Researcher: The target is ribosome-binding factor A from Polyangiaceae, with this sequence: MGKDRSRSRAGARSGVDADSLFGGTAARKAQRKERQLCRQVQEAVSDALAALRDDVLQDVWVMDVEPAPDASRLAVIVRGGPSSPPDEVVARLERVAGYVRSEVAAAITRKRAPTLTFQVLPPEVAP

The binder is a nanobody, numbered sequentially along its chain, and it starts as: QVQLQESGGGLVQAGGSLRLSCAASGNISISGSMGWYRQAPGKEREFVAAILRSGSTYYADSVKGRFTISRDNAKNTVYLQMNSLKPEDTAVYYCASISTGYWGQGTQVTVSS

A model of the two together, with the target as the first chain:
């Protein structure tokens, strides 16, 4: 096996070069699964909020879902509608957080749903 | 141990400029969504700017066009360039990891008229 293929499962053996510091094949697969999970969660949260009969939360836009810091705890980054102050969006989300987490758990295939946190950015307000 | 450390604050005349820096150390990565917030005496902490994981940027209306958030991943540092400063920009400015909820200790910006 004289080819310089870096498919070794002993990532620790190549841990001294830049590629091993940023991961090999297994790390790239884990990153893809994490991105897929974040997309699934973003979709599930968006659907759950849209299904609520809450005039503030129906206008919430889910901008991104990010590891915070890993796949067990995700940050859901949102914006409210133009007439909804961030404090009101936060209060409404806190009241429904349990419902949203349940809908996410039902929508994904994992045995354990990640913990979700909500981070609200102010809306873009047109003059 | 401090994991987000702001610097670059100070006293500046109205119309002037400052650049704030937020250096992350330890386990903190700035590649996720990062933000700047500020708190004037007797007021609630308010959002100033954010840079998302994607690189997209967002600004409070009060600073749009005057402030620019940026990041240098190689230096593990987030910046806030503040131009055309006004007395109402006087506040303690905080760097935050939006996704993880970690905050820096803050740096004072004072804008004199």
């Amino acid at each position: 096996m004289g080819k310089d293929r870096s498919r070794s499962r002993a990532g620790a053996r190549s841990g001294v070069d830049a590629d091993s510091l940023f991961g090999g094949t297994a790390a790239r697969k884990a990153q893809r699964k994490e991105r897929q999970l974040c997309r699934q969660v973003q979709e599930a949260v968006s659907d759950a909020l849209a299904a609520l009969r809450d005039d503030v939360l129906q206008d919430v836009w889910v901008m991104d879902v990010e590891p915070a810091p890993d796949a067990s705890r995700l940050a859901v980054i949102v914006r409210g509608g133009p007439s909804s102050p961030p404090d009101e969006v936060v209060a409404r989300l806190e009241r429904v957080a349990g419902y949203v987490r349940s809908e996410v758990a039902a929508a994904i295939t994992r045995k354990r749903a990640p913990t979700l946190t909500f981070q609200v950015l102010p809306p873009e307000v047109a003059p | 141990q401090v994991q987000l450390q702001e610097s670059g604050g100070g006293l500046v005349q109205a119309g002037g400029s400052l650049r704030l820096s937020c250096a992350a150390s330890g386990n903190i990565s700035i590649s996720g969504s990062m933000g700047w917030y500020r708190q004037a005496p007797g007021k609630e902490r308010e959002f100033v700017a954010a840079i998302l994981r994607s690189g997209s940027t967002y600004y409070a209306d009060s600073v749009k066009g005057r402030f620019t958030i940026s990041r240098d991943n190689a230096k593990n540092t987030v910046y806030l360039q503040m131009n055309s400063l006004k007395p109402e920009d006087t506040a303690v400015y905080y760097c935050a990891s939006i996704s993880t909820g970690y905050w820096g200790q803050g740096t004072q910006v004072t804008v004199s008229s």

How does it sit?

Modeller: All the structures and outcomes here are predictions, with no binding measurements behind them. The nanobody lies against the target's strands and nearby loops. In CDR1, S33 makes hydrogen bonds to target E66, one involving backbone. In CDR2, L52 rests on target M63, R53 on E66, and Y58 on M63 and R79. In CDR3, I98 meets target Q119, S99 meets E66 and T100 meets A68. From the framework, F47 lies against target P122, and E44 sits near the like-charged target D87.

Researcher: Taking that as the parent, what does S33->G do?

Modeller: It removes the serine that hydrogen-bonds to target E66, and predicted affinity decreases. The variant has no reliable placement on the target. Glycine lacks the hydroxyl and makes the backbone more flexible, either of which could weaken that polar link.

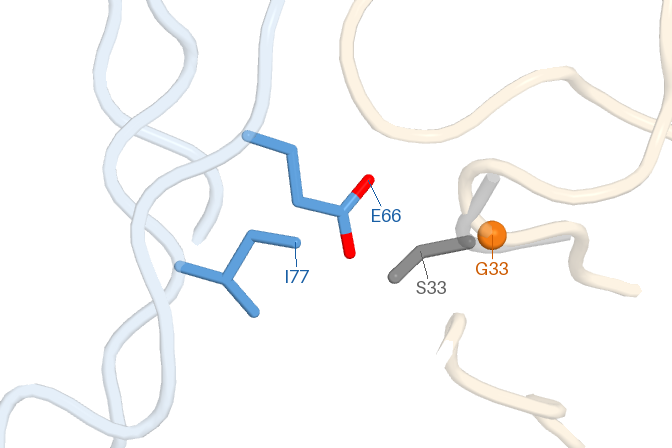
S33->G is laid onto the parent's pose near target E66 and I77, with the old side chain gray, the new one orange and target residues blue. Throughout, dashed lines are the polar contacts of just the one model drawn; the description keeps to bonds found in a majority of the models.

Researcher: What about Y58->I, where the tyrosine leans on target M63 and R79?

Modeller: That is predicted to stabilize the complex, so it becomes the parent. I58 keeps the contact with R79, though here it loses M63. A compact, branched side chain may fit beside the arginine's hydrocarbon stem more easily than a ring does.

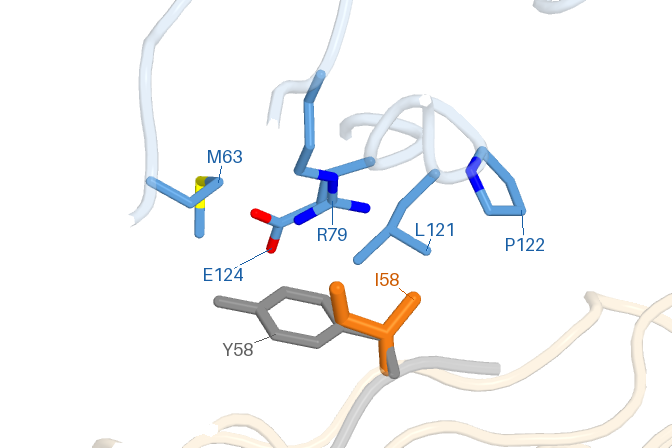
Y58->I is shown with target M63, R79 and L121.

Researcher: And G32->Y + S33->N + I58->M?

Modeller: In the parent, G32 grazes target E66, S33 hydrogen-bonds to it, and I58 rests on target R79. Predicted affinity decreases sharply, and no dependable pose emerges. Losing the serine is a plausible cause, given S33->G, but the three changes cannot be separated.

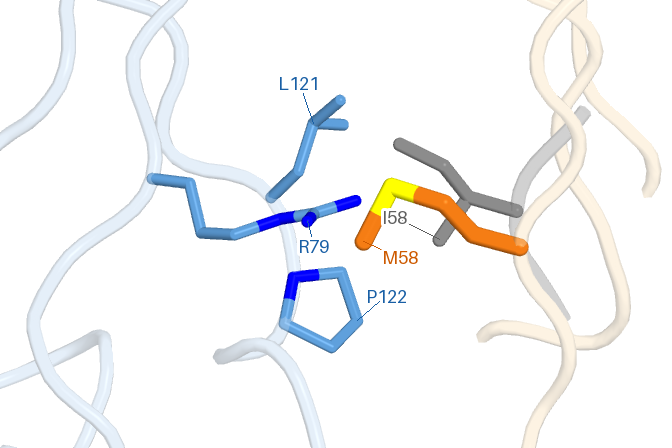
The I58->M change is shown with target R79, L121 and P122.

Researcher: L52 lies on target M63, and I58 on R79. How does L52->F + I58->Q fare?

Modeller: The pair is predicted to destabilize the complex severely, leaving its arrangement uncertain. One branched hydrophobic residue becomes a ring and the other a polar amide, so crowding, poorer nonpolar packing or both could be responsible.

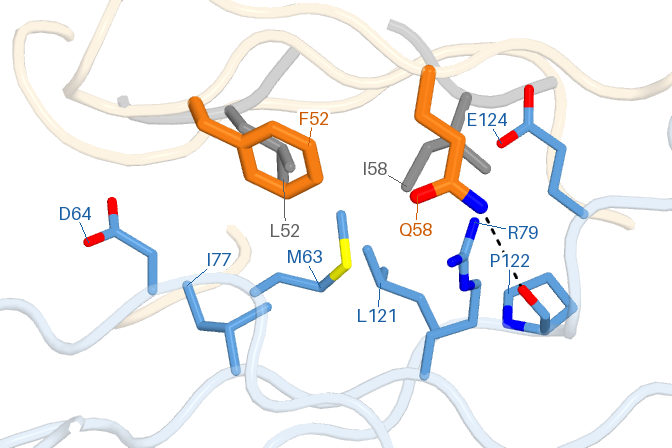
L52->F + I58->Q is shown with target M63, I77, R79 and L121.

Researcher: What happens with I98->H in CDR3?

Modeller: The parent's I98 sits against target Q119 and L121. Predicted affinity decreases steeply with histidine, and the binder finds no convincing position. A flat, polar ring is probably a poor substitute for isoleucine on these strands.

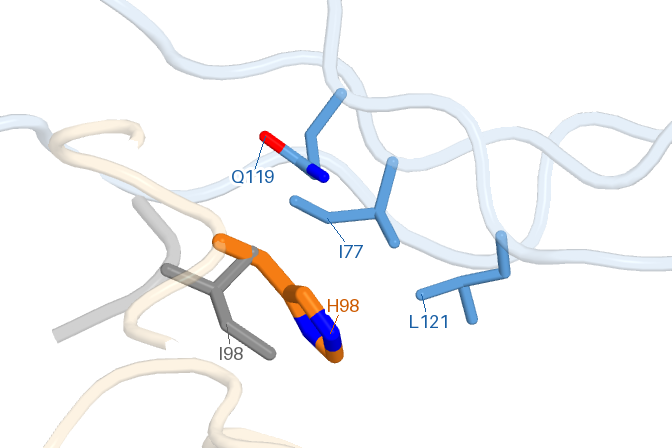
I98->H is shown with target I77, Q119 and L121.

Researcher: S33 and S99 both touch target E66, the first through hydrogen bonds. What about S33->G + S99->Q?

Modeller: Together they are predicted to destabilize the complex greatly, with no trustworthy pose. S33->G is already unfavorable alone. The longer glutamine may add crowding, but it is never seen by itself.

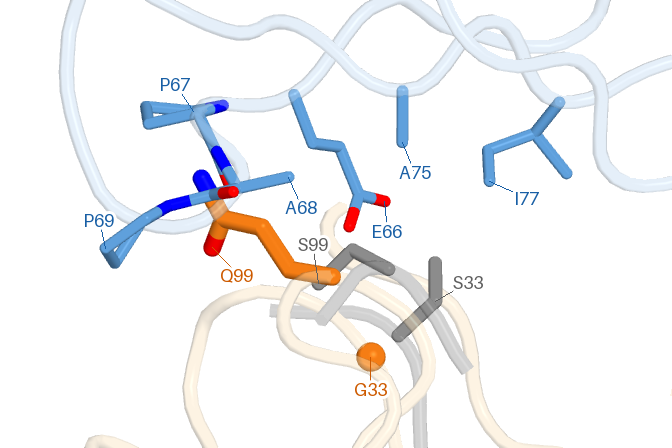
S33->G + S99->Q is laid onto the parent's pose near target E66, P67 and A68.

Researcher: How about G32->F, where the glycine only brushes target E66?

Modeller: Predicted affinity increases, and the change is carried forward. F32 lies against target E66 and P67. Aromatic rings pack well on proline, and this one probably covers surface that glycine leaves bare.

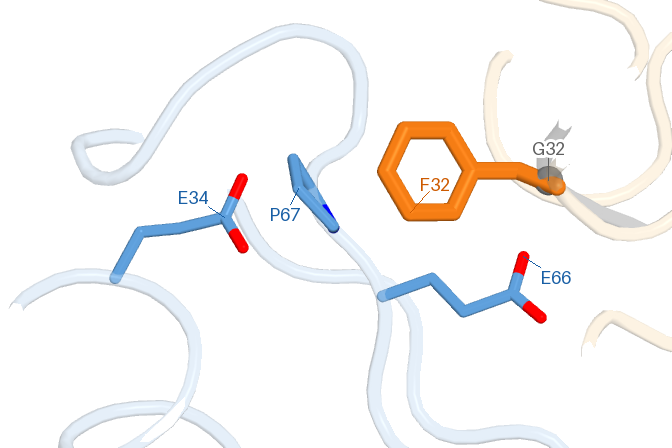
G32->F is shown with target E34, E66 and P67.

Researcher: What does S56->I + S99->A do?

Modeller: S56 has no lasting contact with the target, while S99 rests on target E66. This variant is predicted to stabilize the complex and becomes the parent. I56 reaches target M63, and A99 lightly touches E66, P67, A68, A75 and Q119, although binder I98 loses its packing on Q119. Extra nonpolar cover on the methionine could help, as could a small side chain without a hydroxyl at 99. Neither change can claim the gain alone.

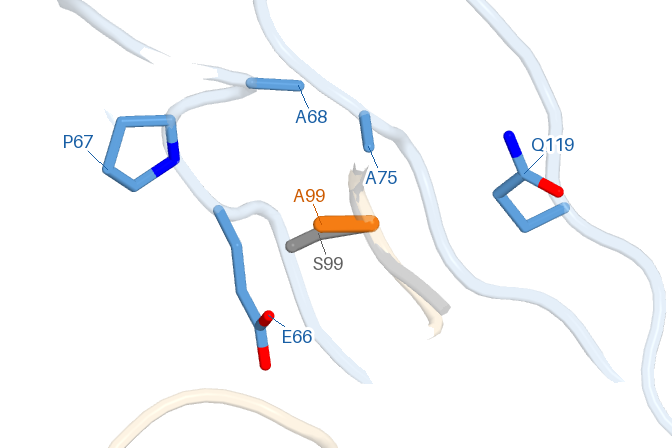
The S99->A change is shown with target E66, P67, A68, A75 and Q119.

Researcher: I56 now touches target M63. What follows from I56->V?

Modeller: Predicted affinity is essentially unchanged, and the parent keeps isoleucine. The shorter valine makes no consistent contact with the target, which suggests that this particular touch on M63 contributes little.

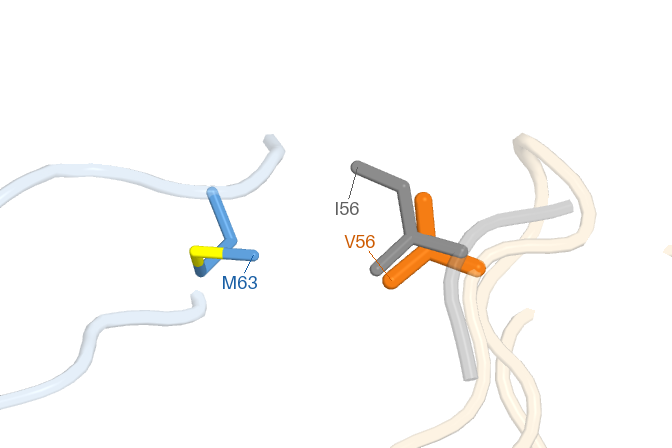
I56->V is shown with target M63.

Researcher: L52 also lies on target M63. What about L52->R?

Modeller: The change is predicted to destabilize the complex strongly. R52 still packs on M63, hydrogen-bonds to its backbone and forms a salt bridge with target D64. However, binder R53 loses its own salt bridge to D64. The new arginine seems to take over its neighbor's partner while putting a charge where a hydrophobic residue sat, so its extra bonds need not be a net gain.

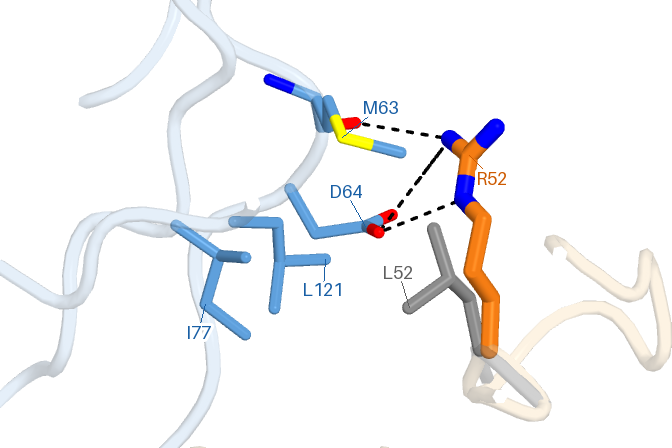
L52->R is shown with target M63, D64 and I77.

Researcher: And L52->F alone, replacing that same leucine on M63?

Modeller: Here predicted affinity decreases. F52 contacts target M63, I77 and L121, while binder F47 gains L121 and binder R53 gains a salt bridge with target E34. The added contacts don't explain the loss, though the ring may be too bulky to fit without disturbing its neighbors.

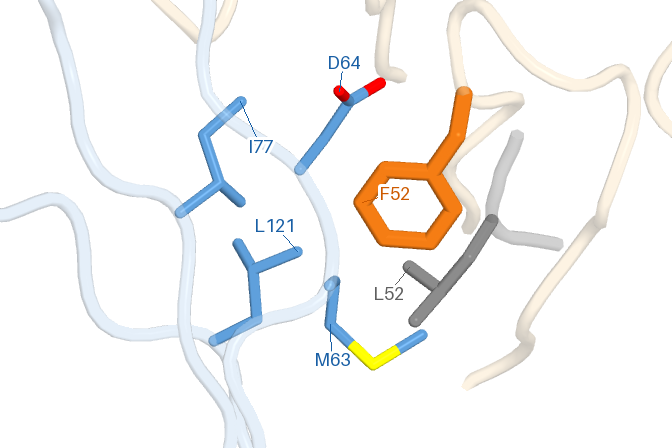
L52->F is shown with target M63, I77 and L121.

Researcher: What about S29->D + I30->T + L52->I?

Modeller: S29 and I30, in CDR1, have no persistent target contacts, and L52 rests on target M63. The combination is predicted to stabilize the complex, so all three changes enter the parent. D29 and T30 still make no regular contact, and I52 stays on M63. The contacts offer no explanation; a subtler fit at 52 or an effect on the CDR1 loop is possible.

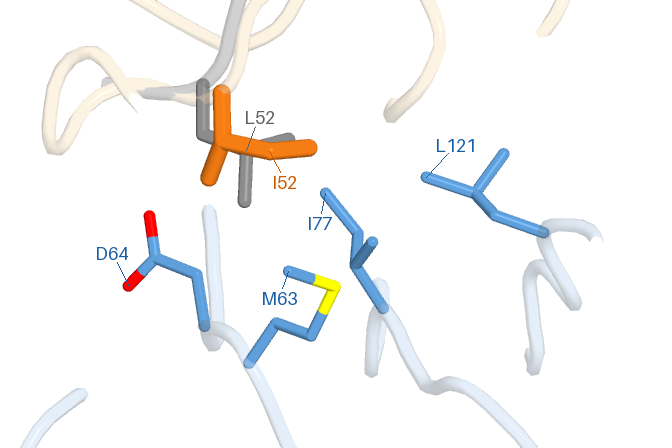
The L52->I change is shown with target M63, I77 and L121.

Researcher: S33 still hydrogen-bonds to target E66. What does S33->K do?

Modeller: It brings a large decrease in predicted affinity, and the pose is no longer well defined. Lysine complements glutamate in charge, but it is probably too long to reproduce serine's close hydrogen bonds. With the glycine result, this suggests the site needs both small size and a hydroxyl.

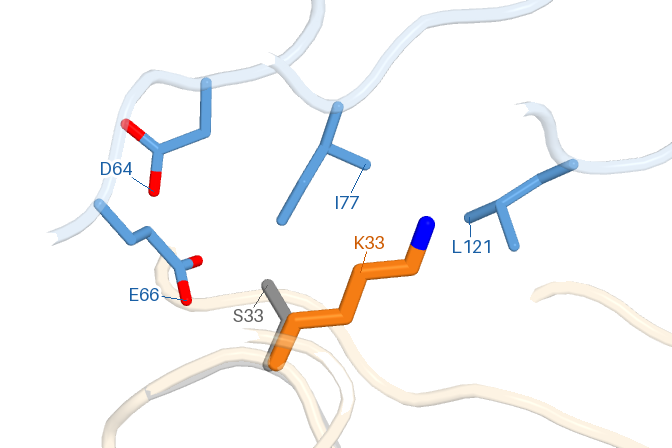
S33->K is laid onto the parent's pose near target D64, E66 and I77.

Researcher: A50, in CDR2, just grazes target L121. How does A50->S come out?

Modeller: Serine there is predicted to destabilize the complex. It touches L121 only lightly too, so the contacts reveal little. A hydroxyl beside a leucine may give up water without finding a new partner.

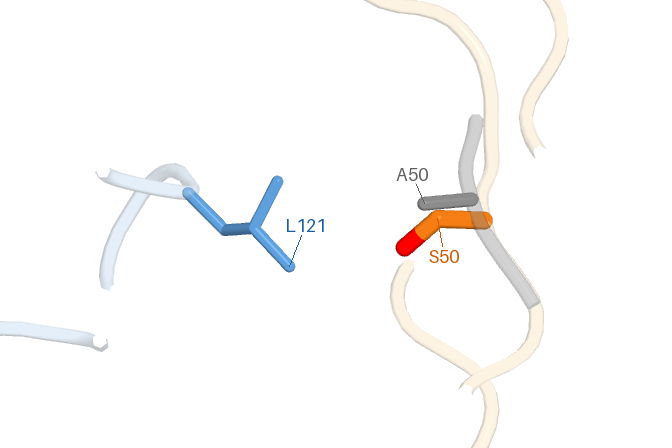
A50->S is shown with target L121.

Researcher: And I98->T?

Modeller: In the current parent, I98 packs against target I77 and Q119. With threonine, predicted affinity decreases substantially. T98 loses I77 and hardly reaches Q119, and a new backbone hydrogen bond from binder R53 to target E66 does not compensate. Threonine keeps the branching, so isoleucine's length and nonpolar surface are probably what matter.

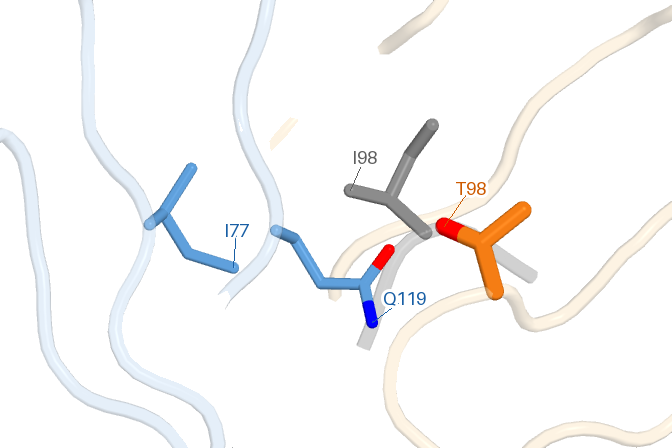
I98->T is shown with target I77 and Q119.

Researcher: F32 lies on target E66 and P67, and I98 on I77 and Q119. What about F32->K + I98->Y?

Modeller: The two are predicted to destabilize the complex heavily, and no credible pose results. Lysine gives up the ring on proline, while tyrosine may be too large for isoleucine's place. Their shares of the loss are unknown.

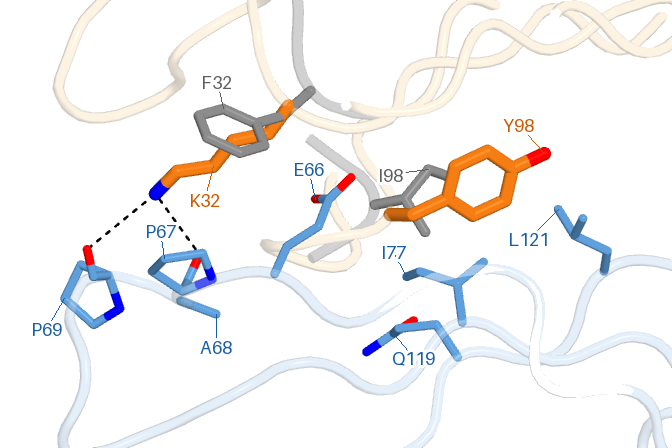
F32->K + I98->Y is shown with target E66, P67, I77 and Q119.

Researcher: What does I98->N do at that contact with target I77 and Q119?

Modeller: Predicted affinity decreases by a wide margin, and the binder cannot be placed with any certainty. Asparagine is near isoleucine in size but polar. Like histidine and threonine, it probably fails to provide the hydrophobic packing this spot favors.

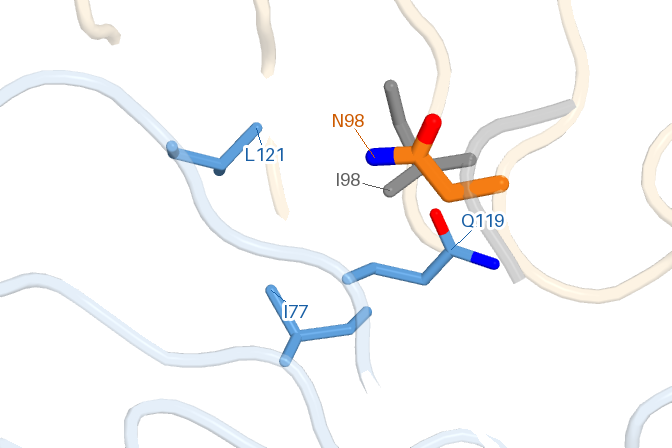
I98->N is laid onto the parent's pose near target I77, Q119 and L121.

Researcher: I52 rests on target M63. What happens with I52->G?

Modeller: The variant is predicted to destabilize the complex markedly. G52 makes no stable contact, and the binder shifts. Binder R53 loses its hydrogen bond to the backbone of target V65 and its packing on E66, and binder I56 leaves M63. The side chain at 52 appears to hold the surrounding loop in position.

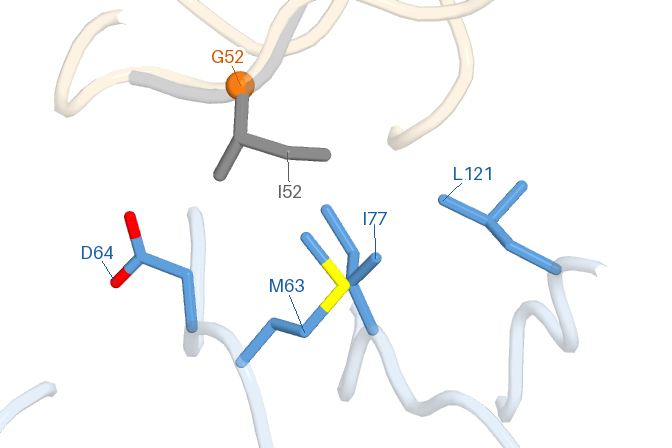
I52->G is shown with target M63, D64 and I77.

Researcher: Which design is best overall?

Modeller: The one carrying S29->D + I30->T + G32->F + L52->I + S56->I + Y58->I + S99->A. Its predicted affinity is far higher than the starting design's, and its interface is modelled with confidence. Its sequence is: QVQLQESGGGLVQAGGSLRLSCAASGNIDTSFSMGWYRQAPGKEREFVAAIIRSGITIYADSVKGRFTISRDNAKNTVYLQMNSLKPEDTAVYYCASIATGYWGQGTQVTVSS

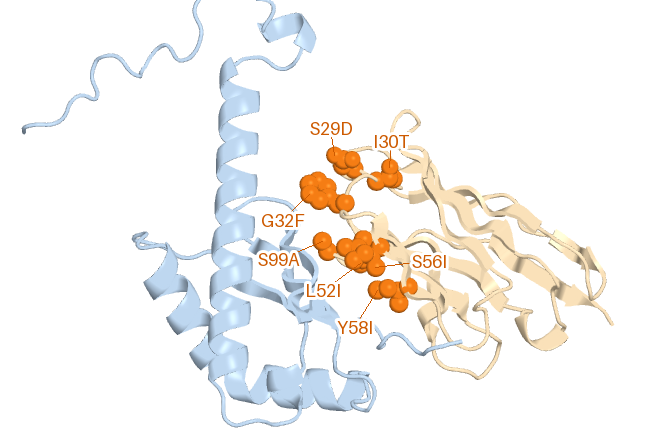
The whole final complex is shown with the target pale blue, the binder pale orange and the side chains that differ from the start as orange spheres.

Researcher: What does this target want from a binder?

Modeller: The predictions favor compact hydrophobic side chains across its strands. In the best design, binder I52 covers target M63, I58 covers M63, R79 and L121, and I98 covers I77 and Q119. Position 56 accepts valine or isoleucine, the latter touching target W61 and M63.

Around target E66, they favor serine at binder 33 for hydrogen bonding and phenylalanine at 32, reaching P67. Alanine suits 50 and is compatible with 99. Binder R53 forms a salt bridge with target D64 and a hydrogen bond to the V65 backbone, while binder F47, D61 and T100 meet target P122, V125 and A68, respectively. None of those four is varied, so their importance is untested.

The predictions argue against replacing S33, putting polar residues at 50 or 98, and using an aromatic ring, a positive charge or glycine at 52. At that position, a medium-sized aliphatic side chain fares better than larger ones that make more contacts.